# Fitting an antibody Fv to a Paracoccaceae lysozyme inhibitor domain

This site asks a binder to cover exposed aromatic side chains while satisfying the carboxylates and backbone groups around them. Burying the rings is usually rewarding, but a polar group stripped of water needs a new partner. The target is a C-type lysozyme inhibitor domain-containing protein from Paracoccaceae.

Target sequence: MRYLLLSLLLATPALAESQRDGFTCAVLRSCDLQGTCTEGGEGFDLAFLGGGLEVAMNGDHLSPVYDGVLQTAAWESAGRIYQLRFTGDGAGLLTASPVEGSADEAALMTIHCSPE

Starting Fv: VH: DVQLQESGPSLVKPSQTLSLTCSVTGDSIENRVWSWIRKFPGNRLEYMGYVMQPGLNGYNPSLKSRISITRDTSKNQYYLDLNSVTTEDTATYYCANLKRGYWGQGTLVTVSA VL: DIVLTQSPATLSVTPGNSVSLSCRASQSVETRLHWYQQKSHESPRLLIKAASTRVSGIPSRFSGSGSGTDFTLSINSVETEDFGMYFCQQNKGEHHTFGGGTKLEIK

Predicted starting complex, target first:
């Protein structure tokens, strides 16, 4: 009985997340190297904490190096390497390429990030 | 306690630029999303846009051609510039951090010849 | 842009009674729908975030429900301090938008 009550006193992830100002990012358009484009796609989340960038994508939580001057970051998730560049007004470019495989499998995406 | 305070002119002539300052005390403006919202006569609210870091900003598409939101971390302030105003820009302007529920008290700006 | 339609535009209520305010989105905002209160001569106050999460310090008589396109703010046993404007706001779309508001006034 008493052990169930004690487990409720531990800090939760929601308390840690309240210290961030986050962004929800949507994929607007995704194009392959053959010029075939689709609208939409799986979204992801970003947040800034302590001068660094946090990424939540594909169930992963990542803390890539963020270059504030170039406004860029790169990370790996679900077998792909992503490169992000903010272009202003909520917009950005996101590339994805396989960790292993042909560069012909790369994609270029336009994204839009809005504050939460 | 975090406090936001708007400052700037209360009267602006048509075709001029409306410039407002938000002074933030009790927290650093770095790594936070800072927004401008306005309330028109008739109680309609409009989200104007935000700034977080240089180059990381976003604007309401209806305002995109004439709005700029910037910041100065050394003064812990952020700013609204709205170009080419008309009488339809008459509103109470608020600075805010929406996620945390921080709002300034608002400043009425009248656009009139 | 995602249009938020609030109804009714005005709601008259006797203190002690309960009310529900509606917000309908033109497309799904999932749970990214927030409720604000604005009393005369005051700044907006965040009541409910993410459709149903009451902000710390907000009385328990306020509650939010819904997901997708249909959302409700409920006020159980309205108090005299509750009269004023209520706005919904979404942050799912590319651009944030507010609803047109519901005025809650004494009957």
């Amino acid at each position: 009985m008493r052990y169930l009550l004690l487990s409720l006193l531990l800090a939760t992830p929601a308390l840690a997340e309240s210290q961030r100002d986050g962004f929800t990012c949507a994929v607007l358009r995704s194009c392959d190297l053959q010029g075939t484009c689709t609208e939409g796609g799986e979204g992801f989340d970003l947040a800034f904490l302590g001068g660094g960038l946090e990424v939540a994508m594909n169930g992963d939580h990542l803390s890539p190096v963020y270059d504030g001057v170039l406004q860029t970051a790169a990370w790996e998730s679900a077998g792909r390497i992503y490169q992000l560049r903010f272009t202003g007004d909520g917009a950005g470019l996101l590339t994805a390429s396989p960790v292993e495989g042909s560069a012909d499998e790369a994609a270029l995406m336009t994204i839009h990030c809005s504050p939460e | 306690d975090v406090q936001l305070q708007e400052s700037g002119p209360s009267l602006v002539k048509p075709s001029q630029t409306l410039s407002l300052t938000c002074s933030v005390t009790g927290d650093s403006i770095e790594n936070r999303v800072w927004s401008w919202i306005r309330k028109f006569p008739g109680n309609r609210l409009e989200y104007m846009g935000y700034v977080m870091q240089p180059g990381l900003n976003g604007y309401n598409p209806s305002l995109k051609s004439r709005i700029s939101i910037t910041r100065d971390t050394s003064k812990n302030q952020y700013y609204l510039d709205l170009n080419s105003v008309t009488t339809e820009d008459t509103a109470t302007y608020y600075c805010a951090n929406l996620k945390r529920g921080y709002w300034g008290q608002g400043t009425l700006v009248t656009v009139s010849a | 842009d995602i249009v938020l339609t609030q109804s009714p535009a005005t709601l008259s209520v006797t203190p002690g009674n309960s009310v529900s305010l509606s917000c309908r989105a033109s497309q799904s905002v999932e749970t990214r729908l927030h409720w604000y209160q604005q009393k005369s001569h005051e700044s907006p106050r965040l009541l409910i975030k993410a459709a149903s999460t009451r902000v710390s310090g907000i009385p328990s008589r306020f509650s939010g429900s819904g997901s997708g396109t249909d959302f409700t703010l409920s006020i159980n046993s309205v108090e005299t301090e509750d009269f004023g404007m209520y706005f919904c706001q979404q942050n799912k779309g590319e651009h944030h938008t507010f609803g047109g508001g519901t005025k809650l006034e004494i009957k």

All structures and binding effects described here come from computation rather than experiment. Numbering runs sequentially along each chain and follows no antibody scheme. Binder residues are labelled heavy or light, and each candidate is built on and compared with the template, meaning the best design so far.

## 1. Heavy Gly58Asn

Heavy Gly58, in CDR-H2, only grazes target Asp89 and Gly90. With asparagine there, predicted binding is essentially unchanged, and the starting design remains the template. The new residue hydrogen-bonds to the side chain and backbone of target Asp89, but heavy Asn57 loses a bond to that backbone, so the gain may be just a trade.

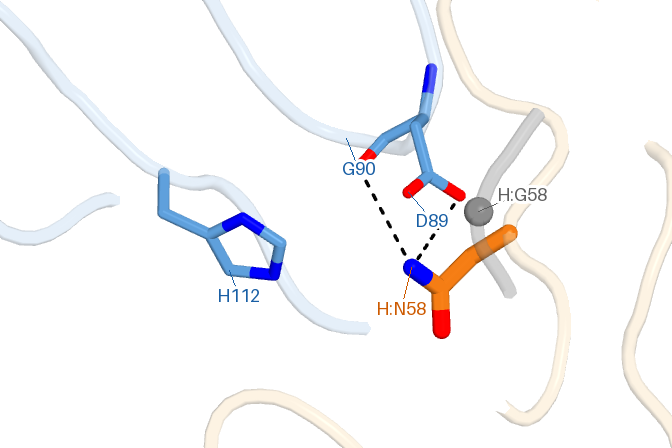
Heavy Gly58Asn beside target Asp89, Gly90 and His112, with the old residue gray, the new one orange and the target blue. Only one of the repeated predictions is pictured each time, with dashes for its possible hydrogen bonds; the description keeps to bonds found in a majority of the models.

## 2. Heavy Arg100Thr

In CDR-H3, heavy Arg100 forms a salt bridge with target Asp21 and hydrogen-bonds to the backbone of target Ser18, Gln19 and Arg20. The threonine candidate is predicted to bind about as well and is not adopted. Threonine makes no lasting contact, but heavy Arg32 picks up a salt bridge to target Asp21, which may compensate.

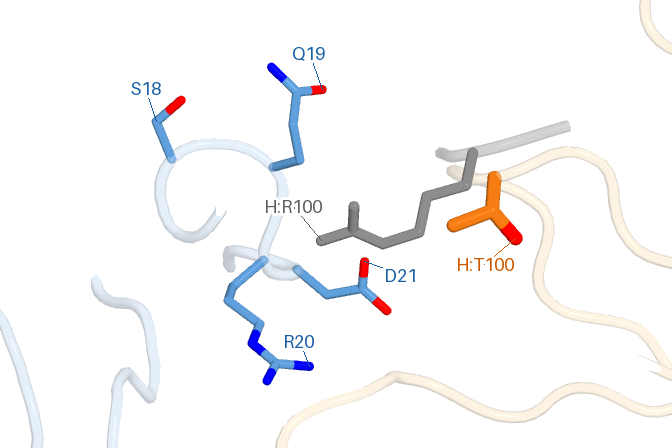
Heavy Arg100Thr with target Ser18, Gln19, Arg20 and Asp21.

## 3. Heavy Tyr50Val/Pro54Ser/Asn57Asp

All three sit in CDR-H2. Heavy Tyr50 rests against target Phe23 and Pro115, the backbone of heavy Pro54 bonds to target Gln71, and heavy Asn57 bonds to the backbone of target Asp89 and Gly90. Predicted binding is far weaker, and the set is dropped.

No reliable bound arrangement emerges. Losing aromatic cover and placing an acid beside target Asp89 are both plausible causes, but they cannot be separated.

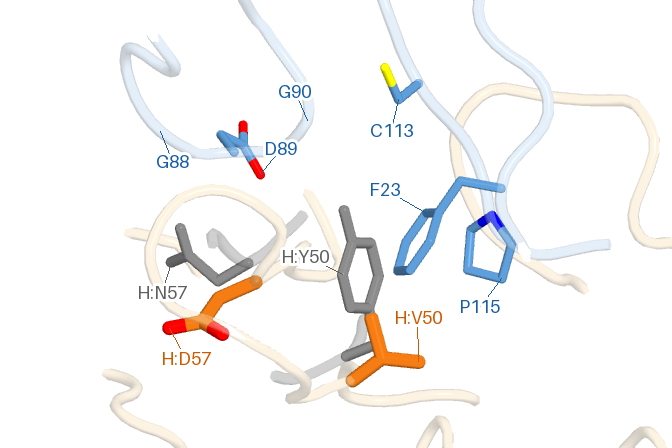
Heavy Tyr50Val/Asn57Asp with target Phe23, Asp89, Gly90 and Pro115.

## 4. Heavy Arg32His

Heavy Arg32, in CDR-H1, bonds to the backbone of target Gln19 and leans on target Asp21. Histidine is computed to be neutral, so the template stands. It only brushes target Asp21, and heavy Asn97 loses its bond to that acid, suggesting that these contacts are dispensable.

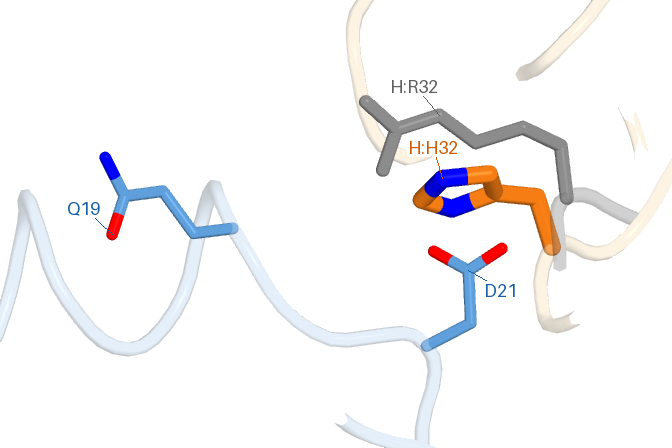
Heavy Arg32His near target Gln19 and Asp21.

## 5. Heavy Asn97Arg

Heavy Asn97, in CDR-H3, hydrogen-bonds to target Asp21. Arginine is predicted to improve binding, and this candidate becomes the template.

The hydrogen bond turns into a salt bridge, and heavy Lys99 gains another with target Glu17. Meanwhile heavy Arg32 loses its contacts and heavy Val33 its backbone bond to target Asp21. Better charge pairing with this acidic stretch probably outweighs those losses.

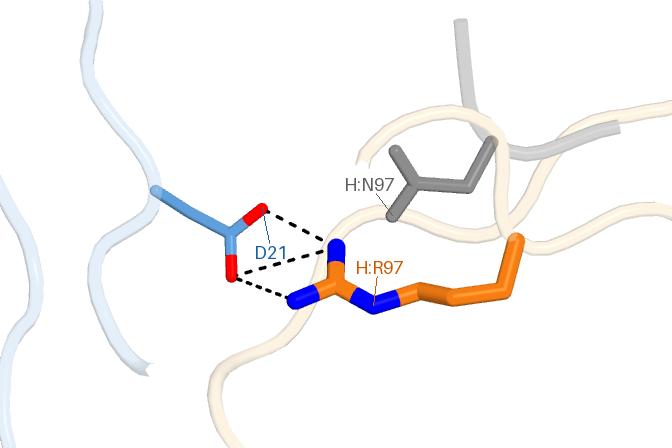
Heavy Asn97Arg with target Asp21.

## 6. Heavy Tyr50Met

Heavy Tyr50 lies against target Phe23 and Pro115. Methionine is predicted to impair binding, so tyrosine stays. Both target residues are still contacted, which leaves the loss without a direct explanation. A flat, rigid ring may simply fit them better than a flexible chain.

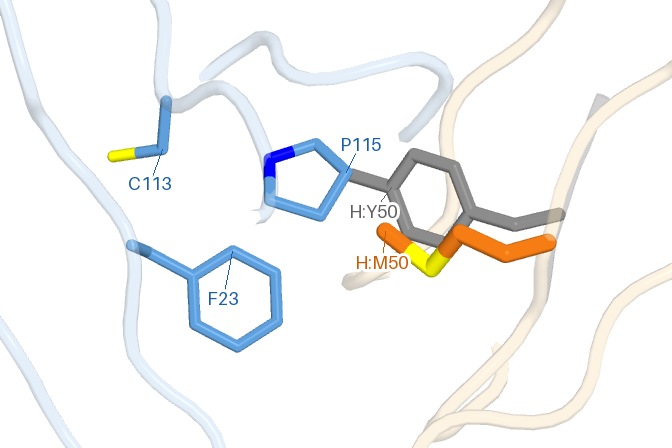
Heavy Tyr50Met with target Phe23, Cys113 and Pro115.

## 7. Heavy Leu56Pro

Heavy Leu56, in CDR-H2, nestles among target Phe23, Phe48 and Phe86. The proline candidate is predicted to bind worse and is set aside.

Proline reaches the same rings, but the loop's hydrogen bonds shift. Heavy Gly55 loses its backbone pairing with target Gly88, and target Tyr66 bonds to heavy Pro54 instead of heavy Gln53. Leucine's shape probably suits the cluster, while proline may also distort the loop.

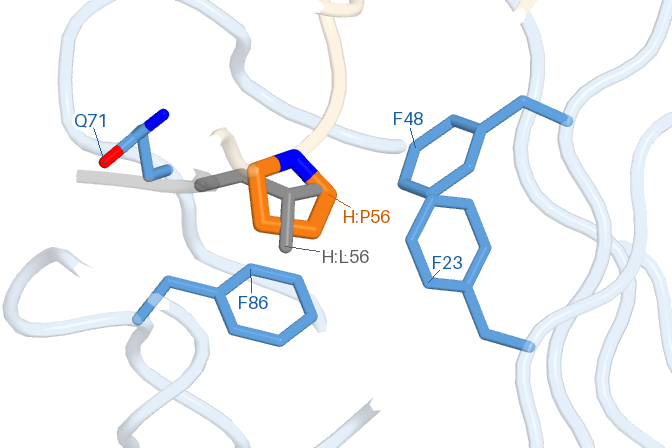
Heavy Leu56Pro with target Phe23, Phe48, Gln71 and Phe86.

## 8. Heavy Leu56Asp and light Gly93Asp/His96Asn

Heavy Leu56 contacts the target's phenylalanine cluster. In CDR-L3, light Gly93 skims target Ser114 and light His96 bonds to the backbone of target Pro115. Together the replacements are computed to be highly unfavorable, and none is kept.

The complex cannot be modelled with confidence. Burying a carboxylate among aromatic rings is a likely cost, though the light-chain changes may contribute.

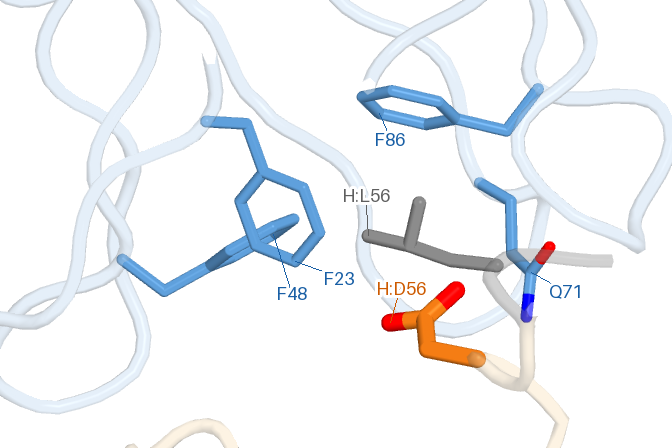
Heavy Leu56Asp with target Phe23, Phe48, Gln71 and Phe86.

## 9. Heavy Gly55Arg

Heavy Gly55, in CDR-H2, pairs backbone to backbone with target Gly88. Arginine is predicted to boost binding greatly and joins the template.

The pairing survives, and the new residue hydrogen-bonds to target Gln71 and the backbone of target Val69 while lying along target Gln71, Phe86 and Thr87. Heavy Gln53 also gains contacts with target Tyr66 and Gln71. A long side chain with a hydrogen-donating tip seems to exploit surface that glycine leaves unused, despite the like charge of target Arg85 nearby.

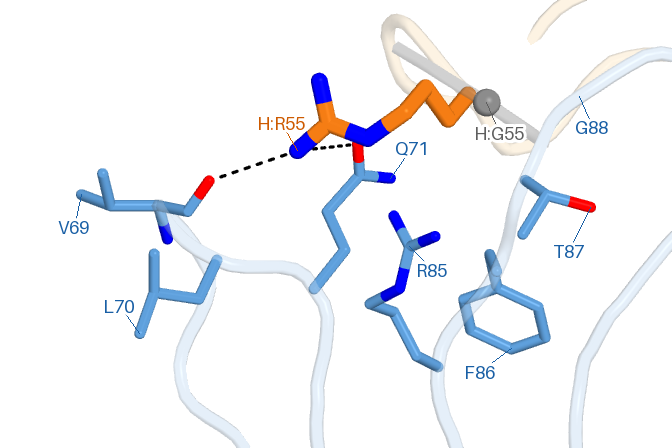
Heavy Gly55Arg with target Val69, Gln71, Arg85, Phe86, Thr87 and Gly88.

## 10. Heavy Met52Phe/Arg97Asn and light Glu94Pro

Heavy Met52, in CDR-H2, touches target Phe23 and Phe48, and heavy Arg97 pairs with target Asp21. Light Glu94, in CDR-L3, rests on and bonds to target His112. Predicted binding is stronger, and all three replacements carry forward, returning heavy position 97 to its starting residue.

Heavy Phe52 contacts the same rings, heavy Asn97 has no stable partner, and light Pro94 only grazes target His112 and Ser114. Heavy Val33 regains its backbone bond to target Asp21. Better aromatic packing or a stiffer CDR-L3 could explain the gain, but no single replacement can be credited.

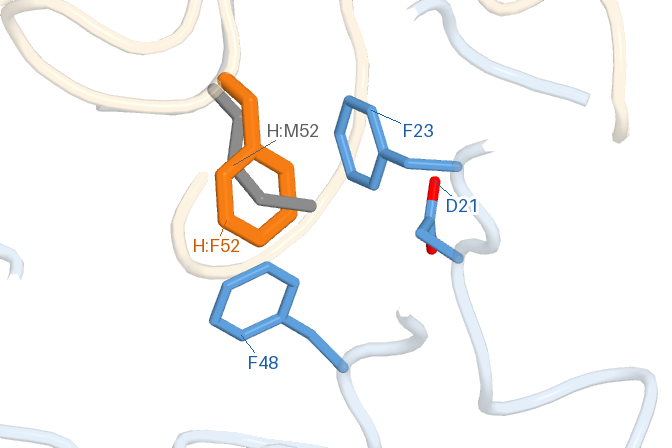
Heavy Met52Phe with target Asp21, Phe23 and Phe48.

## 11. Heavy Val33Ile

Heavy Val33, in CDR-H1, touches target Asp21, Phe23 and Pro115, and its backbone bonds to that aspartate. Isoleucine leaves predicted binding about level, so valine stays. The contacts are the same, and the extra carbon apparently adds little.

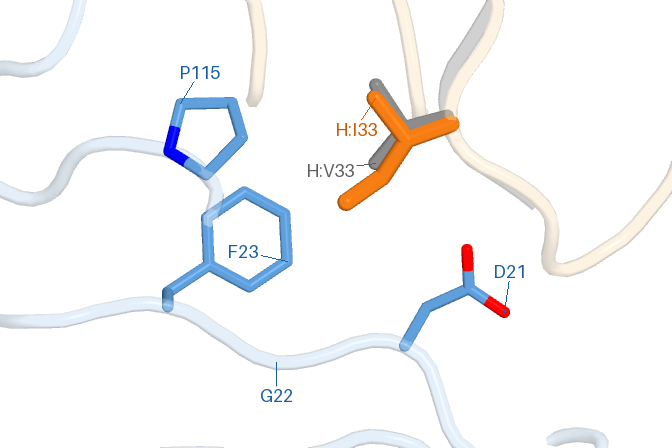
Heavy Val33Ile with target Asp21, Gly22, Phe23 and Pro115.

## 12. Heavy Tyr50Leu

In this template, heavy Tyr50 still spans target Phe23 and Pro115. Leucine is predicted to diminish binding sharply and is rejected. It keeps target Pro115 but loses target Phe23, and heavy Arg55 trades its bonds to target Val69 and Gly88 for other contacts. Taken with the methionine result, this suggests that tyrosine's reach and flat shape both matter.

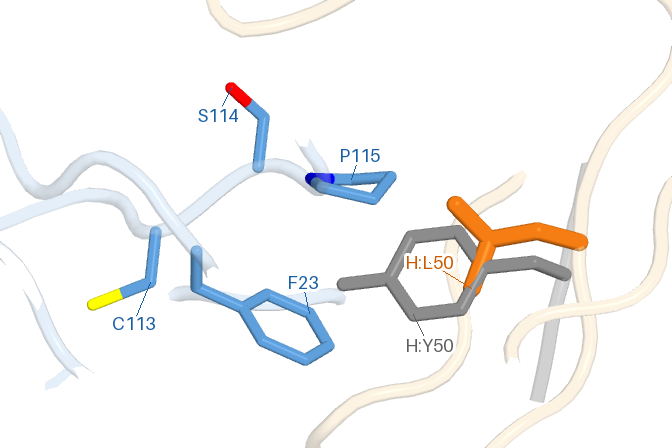
Heavy Tyr50Leu with target Phe23, Cys113, Ser114 and Pro115.

## 13. Heavy Asn57Asp/Tyr59Val and light Arg32Trp

Heavy Asn57 bonds to the backbone of target Asp89 and Gly90, while heavy Tyr59 covers that aspartate and bonds to it through its own backbone. Light Arg32, in CDR-L1, bonds to target Thr24 and forms a salt bridge with target Glu116. This candidate is predicted to bind worse, leaving the template in place.

The hydrogen bonds at both heavy positions persist, but valine no longer covers target Asp89. Tryptophan touches target Glu116 without either of arginine's polar interactions. Adding an acid and removing a base near target carboxylates probably hurts, although each replacement's share is unknown.

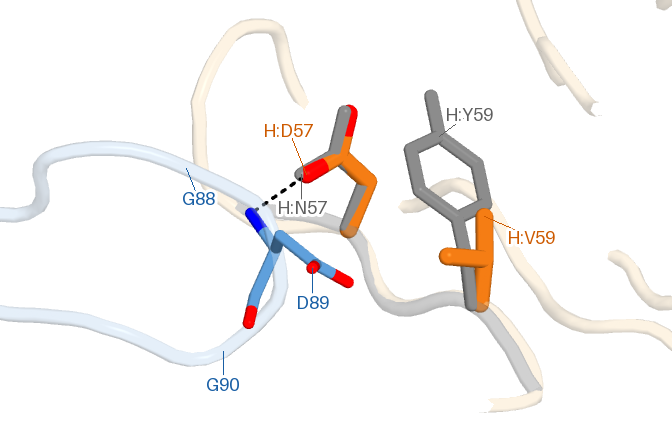
Heavy Asn57Asp/Tyr59Val with target Gly88, Asp89 and Gly90.

## 14. Heavy Val33Leu

Heavy Val33 sits against target Asp21, Phe23 and Pro115. Leucine is computed to make little difference and is not retained. It keeps the hydrophobic contacts but lets go of target Asp21, which heavy Phe52 now touches, perhaps offsetting the loss.

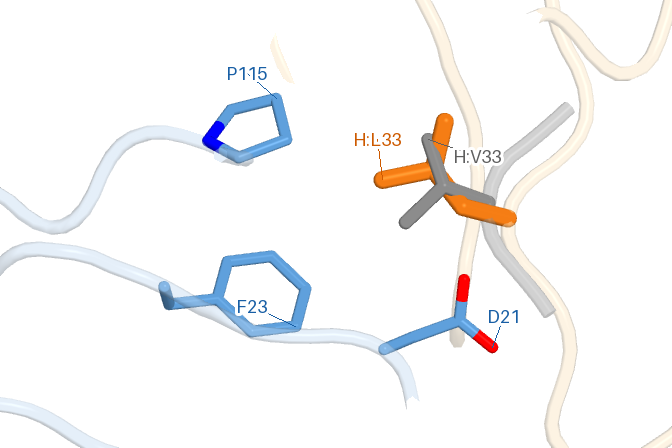
Heavy Val33Leu with target Asp21, Phe23 and Pro115.

## 15. Heavy Leu56Tyr

Heavy Leu56 occupies the cluster of target Phe23, Phe48 and Phe86. With tyrosine, predicted binding is much weaker, so leucine remains.

Tyrosine meets the same rings, but heavy Gln53 loses its hold on target Tyr66 and Gln71. The bulkier side chain may push the loop out of position. As with proline, touching the same residues does not guarantee the same fit.

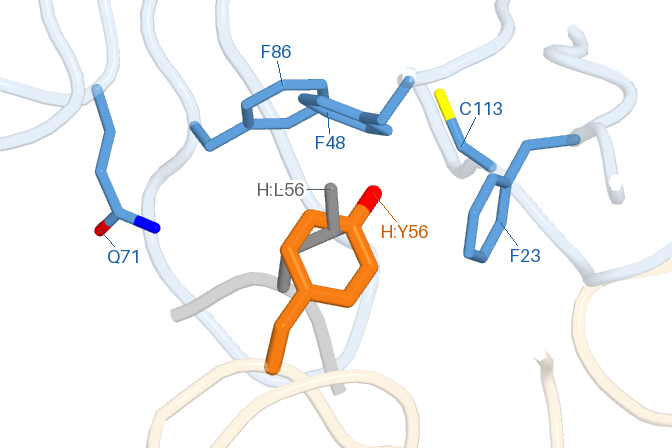
Heavy Leu56Tyr with target Phe23, Phe48, Gln71 and Phe86.

## 16. Light His96Phe

Light His96 hydrogen-bonds to the backbone of target Pro115. The phenylalanine candidate is predicted to bind similarly, and the template is unchanged. Its ring lies against that proline, seemingly an even exchange of a hydrogen bond for nonpolar contact.

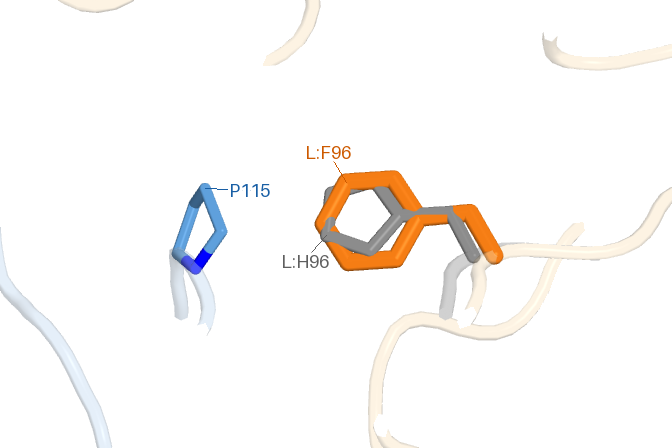
Light His96Phe with target Pro115.

## 17. Light His96Ile

Isoleucine now replaces light His96, the partner of the target Pro115 backbone. Predicted binding hardly moves, and histidine stays. Isoleucine has no persistent target contact, which suggests that the original bond contributes little.

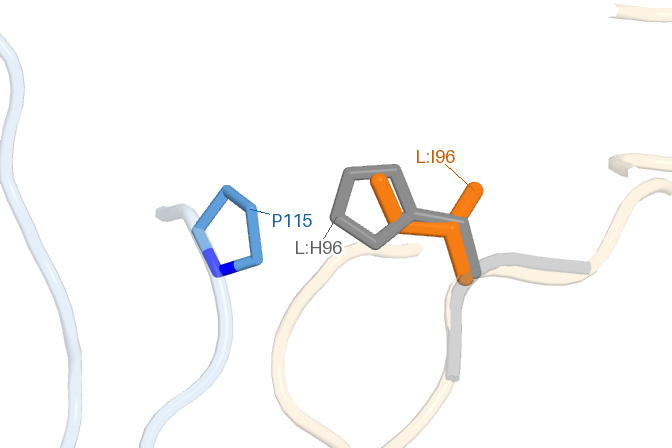
Light His96Ile with target Pro115.

## 18. Heavy Val33Thr

Threonine puts a hydroxyl in place of a methyl on heavy Val33, which touches target Asp21, Phe23 and Pro115. The replacement is computed to be roughly neutral and is not carried forward. It adds a side-chain hydrogen bond to target Asp21 but gives up packing against that residue and target Phe23, and these effects may cancel.

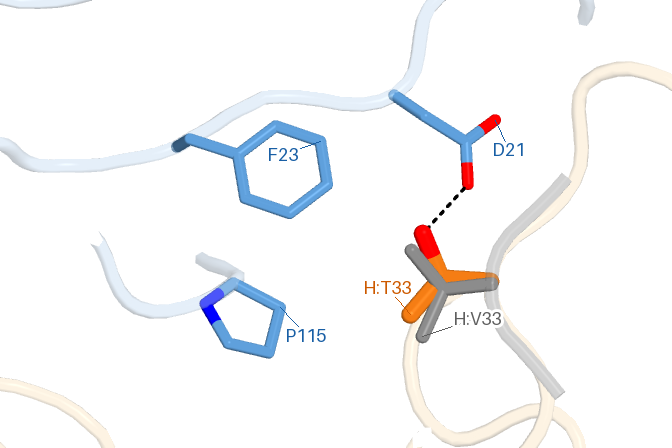
Heavy Val33Thr with target Asp21, Phe23 and Pro115.

## The resulting design and what the target favors

Candidate 10 is the best overall and is predicted to bind far better than the start, with a confidently modelled interface. It differs from the start by heavy Met52Phe/Gly55Arg and light Glu94Pro.

Final Fv: VH: DVQLQESGPSLVKPSQTLSLTCSVTGDSIENRVWSWIRKFPGNRLEYMGYVFQPRLNGYNPSLKSRISITRDTSKNQYYLDLNSVTTEDTATYYCANLKRGYWGQGTLVTVSA VL: DIVLTQSPATLSVTPGNSVSLSCRASQSVETRLHWYQQKSHESPRLLIKAASTRVSGIPSRFSGSGSGTDFTLSINSVETEDFGMYFCQQNKGPHHTFGGGTKLEIK

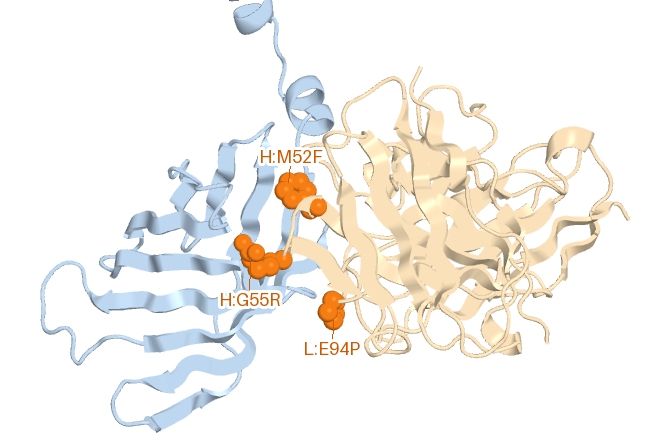
The whole final complex, with the target pale blue, the binder pale orange and the side chains of heavy Met52Phe/Gly55Arg and light Glu94Pro as orange spheres.

The predictions favor an interface carried by CDR-H2. They prefer tyrosine at heavy 50, across target Phe23 and Pro115, and leucine at heavy 56, among target Phe23, Phe48 and Phe86. Arginine at heavy 55, reaching target Val69 and Gln71, gives the clearest single gain. Phenylalanine at heavy 52 is compatible with the aromatic patch, though its own contribution is not isolated.

The surrounding positions are more forgiving. Heavy 33 accepts isoleucine, leucine or threonine, and the polar contacts of heavy 32, heavy 100 and light 96 can each be lost at little predicted cost. Arginine at heavy 97 helps in one template, but the final design pairs target Asp21 with heavy Arg100 instead.

The predictions argue against aliphatic replacements or methionine at heavy 50, and against proline or tyrosine at heavy 56. More tentatively, since the evidence comes from combined replacements, they favor keeping acids away from the phenylalanine cluster and target Asp89, and retaining heavy Tyr59 and light Arg32 beside the target's carboxylates.